Target, a DUF982 domain-containing protein from Phyllobacteriaceae: MNDRMFDSPVFVKSGDSLIQEIACLEDALEFLYAWPKNRRGTIFETALRACQRAFDGGYPLTAARDAFSGFARSVKILEDVSMPLPWMTGKGGRGGGLTV

Starting nanobody, numbered sequentially along its chain: QVQLVESGGGSVQAGGSLRLSCAASGRDVDNYIMAWFRQAPGKERENVAVISVIGLKIYYAESVKGRFTISRDNAKNTVYLQMNSLKPEDTAVYYCAAQEYPASLDYFSEEYAYWGQGTQVTVSS

The site centres on the target's helical stretch from E26 to A34. The nanobody's CDR2 surrounds target E30, hydrogen-bonding to it through the S52 side chain and the backbone of residues 53 to 56. Salt bridges flank this cluster, joining binder K57 to target D27 and binder D30 to target K37. All structures and outcomes here are computed, with no measured affinities behind them.

## Mutant 1: N31T

N31T, in CDR1, is predicted to bind much more tightly than the starting design. The asparagine only grazes target A34, whereas threonine rests against both A34 and K37, probably helped by its methyl group. The pose adjusts, and binder D28 gains a salt bridge to K37. We keep the substitution.

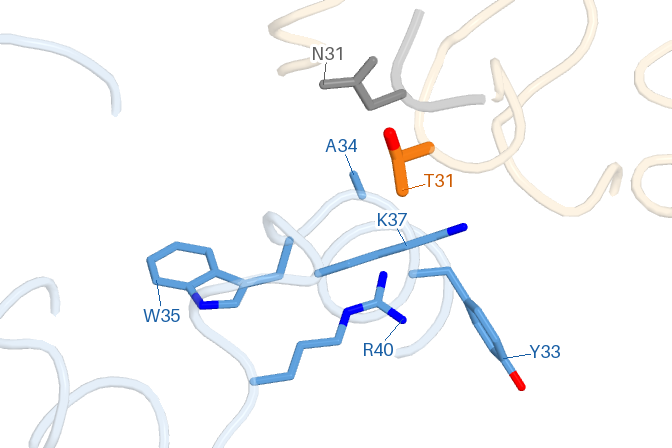
N31T near target A34 and K37, with the old side chain gray, the new one orange and target residues blue. These views use one predicted model apiece and draw its polar contacts as dashes; only those that persist from model to model count as bonds in the text.

## Mutant 2: E100K+P102S+A103V+E111S

These CDR3 substitutions together are expected to help. Binder V103 packs against target Q20, where alanine made a backbone hydrogen bond, while S102 gives up proline's contact with target A34. Positions 100 and 111 make no lasting contact before or after. The nanobody moves, and its D28 now lies against target K37 without the salt bridge. No one substitution can take the credit, and all four are carried forward.

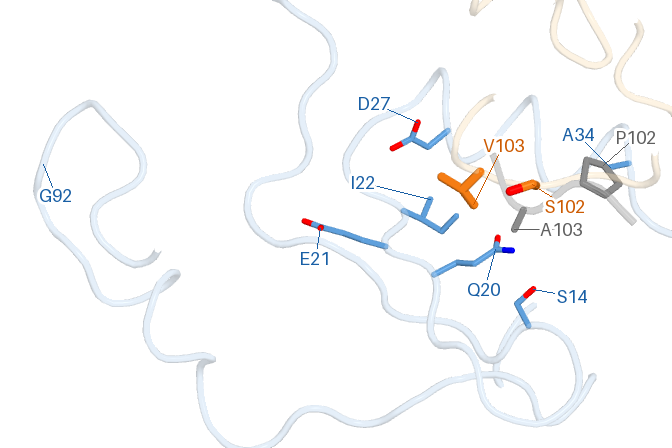
A103V and P102S with target Q20, I22, D27 and A34.

## Mutant 3: D28P+S52G+L56A+Y101I

The predicted effect is strongly negative. No reliable pose emerges, so we can only consider what is removed: the S52 hydroxyl that bonds to target E30, the leucine covering target E26, L29, E30 and F55, and the side chains touching target K37, F31 and A34. Trimming CDR2 is a plausible cause, but is not isolated.

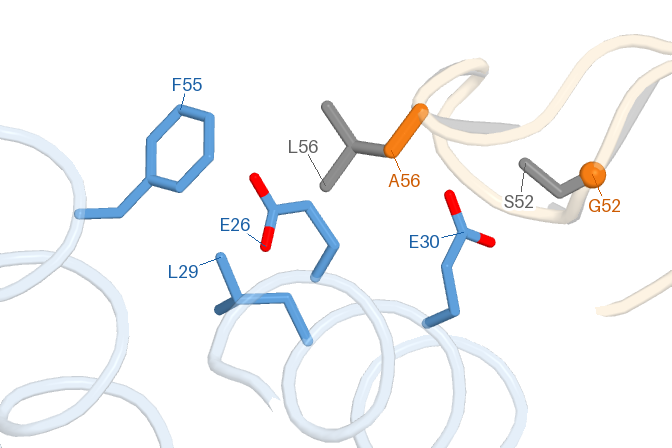
L56A and S52G laid onto the earlier pose, beside target E26, L29, E30 and F55.

## Mutant 4: I54Q

I54Q is predicted to bind more weakly than the best design so far. Glutamine keeps the backbone bond to target E30 and the contact with Y33, but loses isoleucine's packing against L29 and E30. Binder V53 also lets go of target A34. This patch seems to prefer a branched, nonpolar side chain.

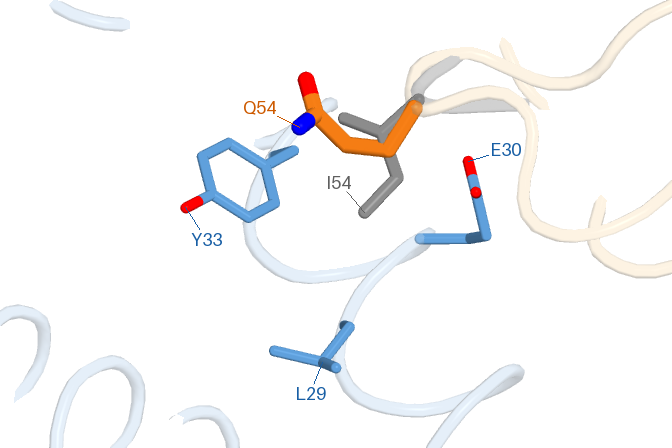
I54Q beside target L29, E30 and Y33.

## Mutant 5: S52P+S102Y

This pair is inferior by the score. Proline still touches target E30 but cannot donate serine's hydrogen bond. In the altered pose, binder Y102 gains a backbone bond to target S14, while V103 leaves target Q20. Either loss could contribute.

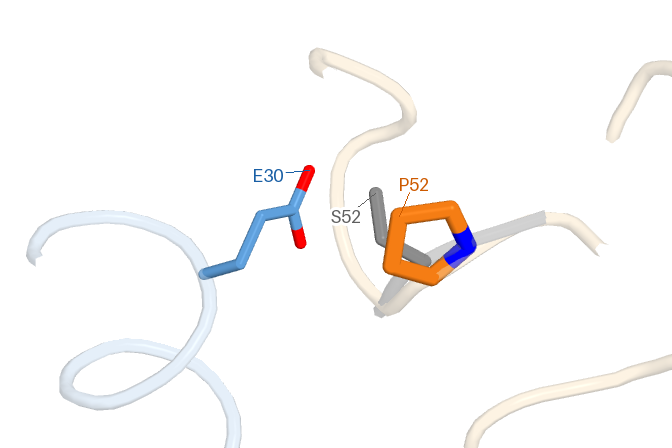
S52P at target E30, with the old binder laid onto the new pose.

## Mutant 6: D28E+D30P+I54E+L56E

The combination is expected to hurt badly. The complex cannot be modelled with confidence. Two nonpolar CDR2 residues become acidic right beside target E26 and E30, which probably causes repulsion, and proline removes the charge that paired binder D30 with target K37.

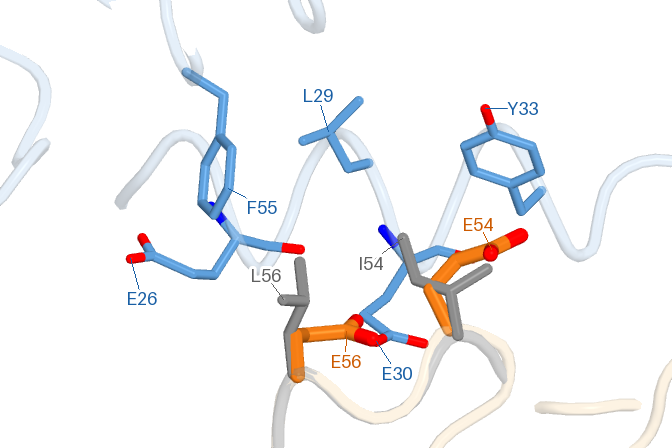
L56E and I54E laid onto the earlier pose, near target E26, L29, E30, Y33 and F55.

## Mutant 7: Y107T

Y107T is predicted to be harmless, though no improvement. Neither side chain holds a contact with the target in this design, so there is little to lose. The tyrosine stays.

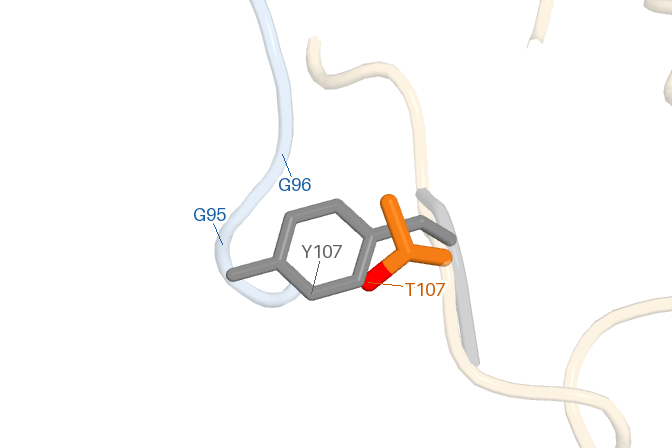
Y107T near target G95 and G96, with the old binder laid onto the new pose.

## Mutant 8: D30E+G55D

Here the prediction is for much weaker binding, and there is no dependable pose to inspect. Binder position 30 keeps its charge, though the extra length might disturb the bridge to target K37. G55D is more suspect, because it puts a carboxylate where the backbone bonds to target E30, but the pair does not separate the two.

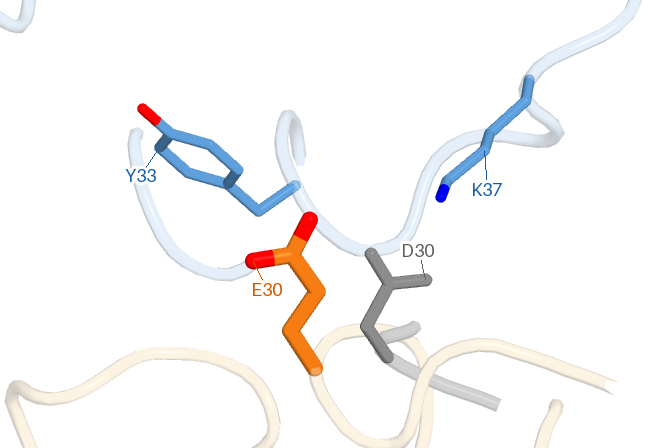
D30E laid onto the earlier pose, near target Y33 and K37.

## Mutant 9: Y101N+V103P

The predicted effect is about neutral. The pose changes, and binder N101 only brushes target S14 and A34, where tyrosine lay against F31 and A34. Binder P103 keeps the packing on target Q20 and adds a backbone bond to it, which may compensate. Neither substitution is retained.

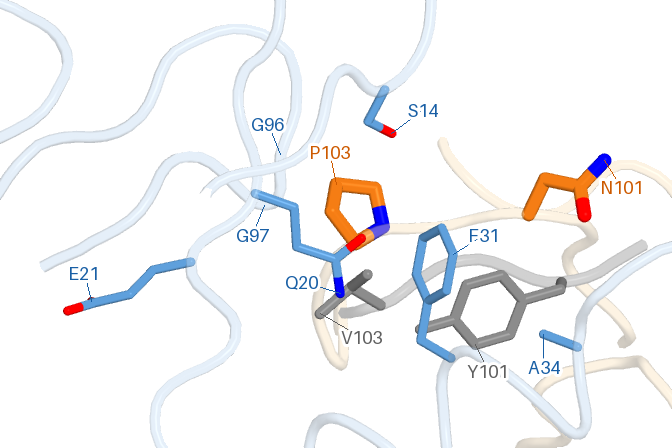
V103P and Y101N with target S14, Q20, F31 and A34.

## Mutant 10: R27N+D28T+Y101L+S102H

This mutant is predicted to bind more weakly. Binder L101 loses the tyrosine's contacts with target F31 and A34, and T28 scarcely reaches target K37. H102 trades a faint contact with target Q20 for one with A34, and binder position 27 stays unengaged. Packing is lost in two places with little in return, which may explain the decline.

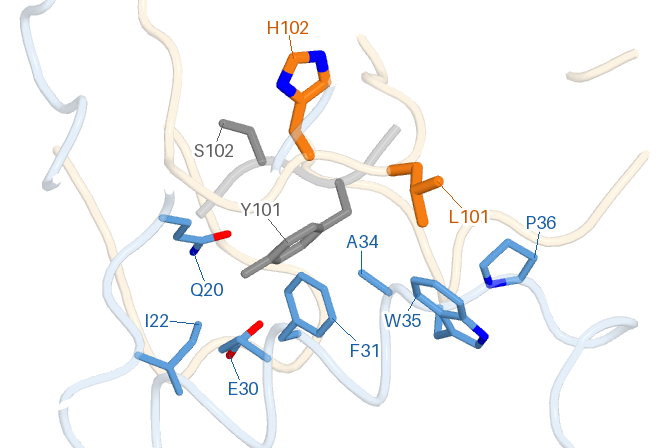
Y101L and S102H near target Q20, F31 and A34.

## Mutant 11: D106S

D106S is level with the best design so far by the score. The pose moves, and serine skims target L98 where aspartate had no stable partner. So light a contact apparently adds little, and D106 stays.

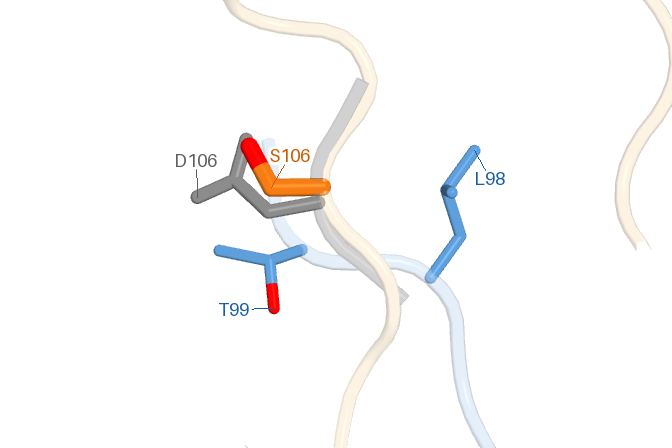
D106S near target L98 and T99.

## Mutant 12: E110S

E110S is expected neither to help nor to hurt. This CDR3 position stays off the target with either side chain, and the substitution is not kept.

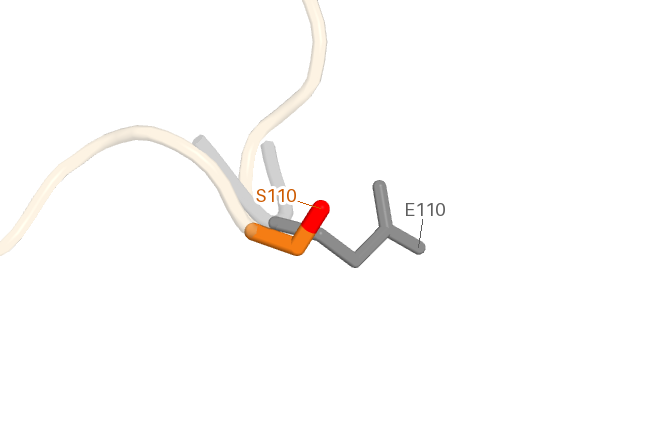
E110S, with no target residue close enough to draw.

## Mutant 13: V53L+I54F+G55R+Y101I

These substitutions are predicted to be very harmful. The model finds no convincing pose. Three consecutive binder residues that bond to target E30 through their backbone all grow larger, and the tyrosine against target F31 and A34 goes too. Crowding of CDR2 is a reasonable guess, despite arginine's complementary charge.

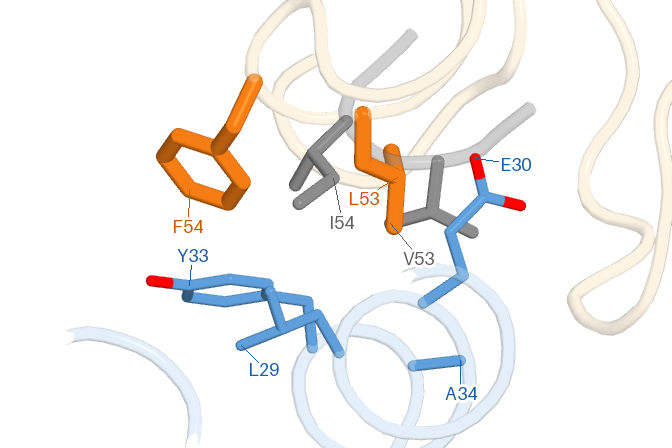
I54F and V53L with target L29, E30, Y33 and A34.

## Mutant 14: S52R

S52R alone has a large negative predicted effect. Arginine does form a salt bridge with target E30 in place of serine's hydrogen bond. But the nanobody is displaced, its I54 no longer packs against E30, and its V103 leaves target Q20. The long side chain apparently costs more in fit than its charge returns.

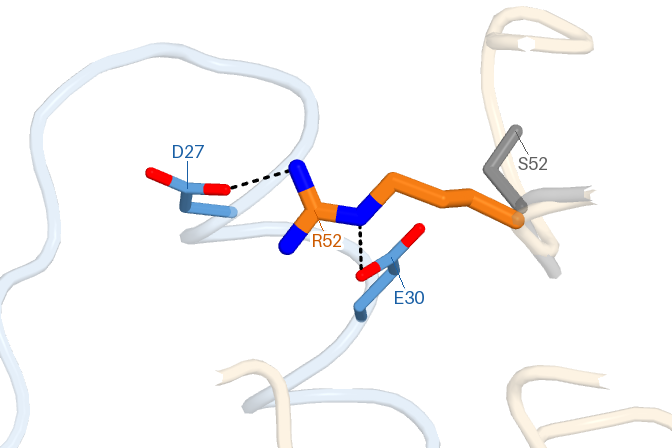
S52R near target D27 and E30, with the old binder laid onto the new pose.

## Mutant 15: Q99R+S104R

This CDR3 pair is predicted to bind more tightly. Where serine had no lasting contact, binder R104 hydrogen-bonds to the backbone of target R94 and lies against G95, in the glycine-rich tail. Arginine's reach suits such exposed backbone. Binder position 99 stays unengaged, so R104 is the likelier contributor, though it is not tested alone.

The pose shifts and binder T31 releases target K37. In this design, binder Y107 and F108 touch target V100, and V103 contacts target Q20 and D27. Both substitutions are carried forward.

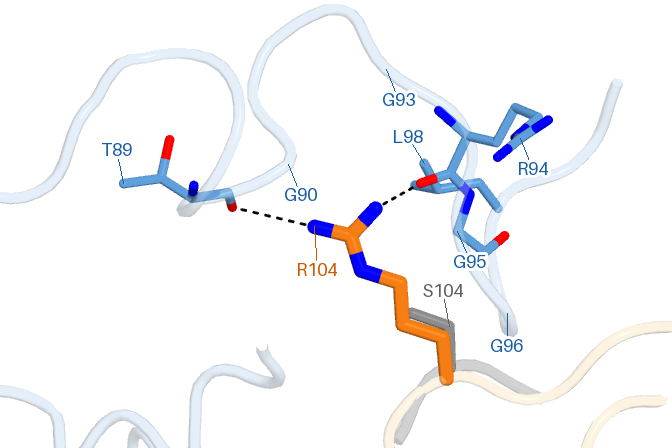
S104R near target R94, G95 and G96, with the old binder laid onto the new pose.

## Mutant 16: T31S+S52L+Y101I+F108I

By the score, this mutant is far inferior. Binder L52 cannot hydrogen-bond to target E30, and S31 makes only glancing contacts where threonine packed against target A34. I101 keeps A34 but loses target E30 and F31, and I108 loses target V100. As the pose changes, binder V103 leaves target Q20 and D27. A new backbone bond from binder K57 to E30 evidently cannot offset so many losses.

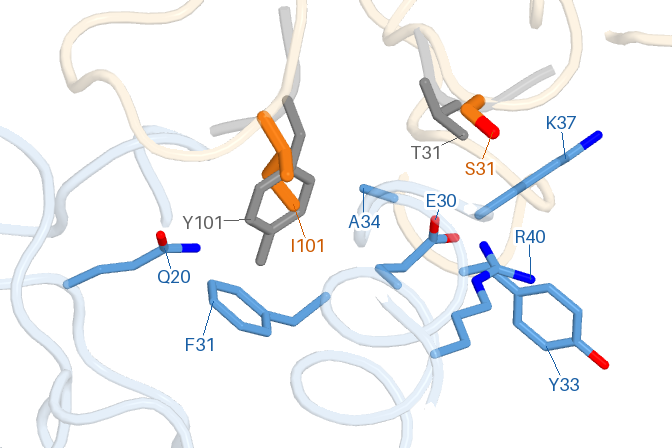
Y101I and T31S with target E30, F31, A34 and K37.

## Mutant 17: S52K+Y107N

The pair is expected to hurt. Lysine touches target E30 without replacing serine's hydrogen bond, and binder N107 loses target V100. In the new pose, binder K57 gains a salt bridge to target D3 and a backbone bond to E30, and T31 regains target K37. However, binder V103 loses its bond to target Q20 and its contact with D27. The losses seem to outweigh the gains.

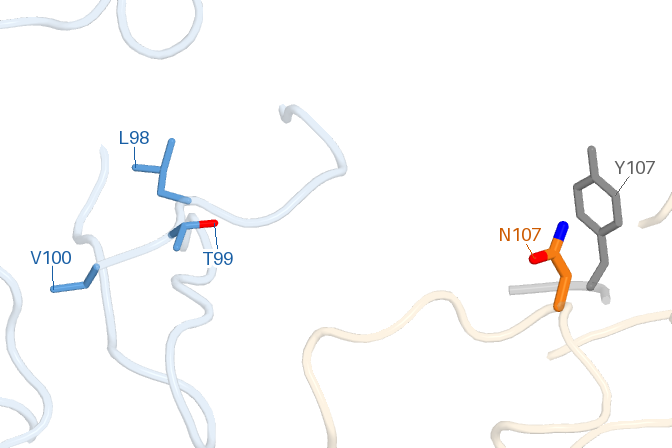
Y107N near target L98, T99 and V100.

## What the target wants

The best design overall is mutant 15, which carries N31T+Q99R+E100K+P102S+A103V+S104R+E111S. Its interface is modelled with confidence, and it is predicted to bind much more tightly than the start.

Final sequence: QVQLVESGGGSVQAGGSLRLSCAASGRDVDTYIMAWFRQAPGKERENVAVISVIGLKIYYAESVKGRFTISRDNAKNTVYLQMNSLKPEDTAVYYCAARKYSVRLDYFSESYAYWGQGTQVTVSS

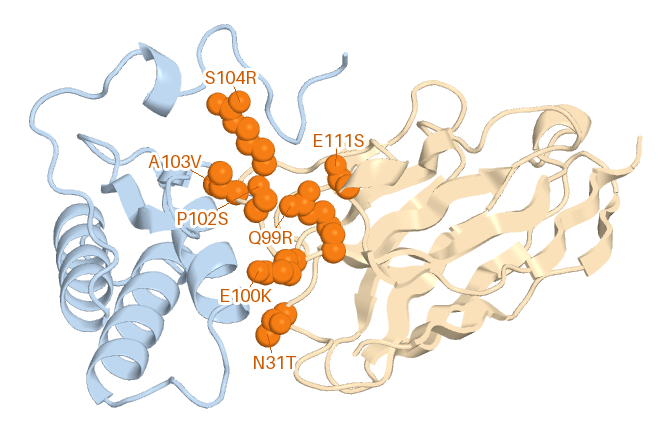
The final complex, with the target pale blue, the binder pale orange and side chains that differ from the start as orange spheres.

The predictions favor keeping CDR2 wrapped around target E30. That means a small hydrogen-bond donor at binder position 52, glycine at 55, and aliphatic V53, I54 and L56 against the helix. Every mutant that alters this loop scores worse, although only I54Q and S52R are tested alone.

On the flanks, the models favor binder K57 opposite target D27, binder D30 opposite target K37, and threonine at 31 against target A34, the clearest single gain. In CDR3, they favor a compact nonpolar residue at 103 against target Q20, and probably arginine at 104 to reach the tail. The binder's aromatic residues at 101, 107 and 108 supply packing in the final pose, though the evidence that each is needed is weaker.

The things to avoid are bulk at binder position 52, even with a complementary charge, a polar replacement for I54, and probably acidic side chains facing target E26 and E30.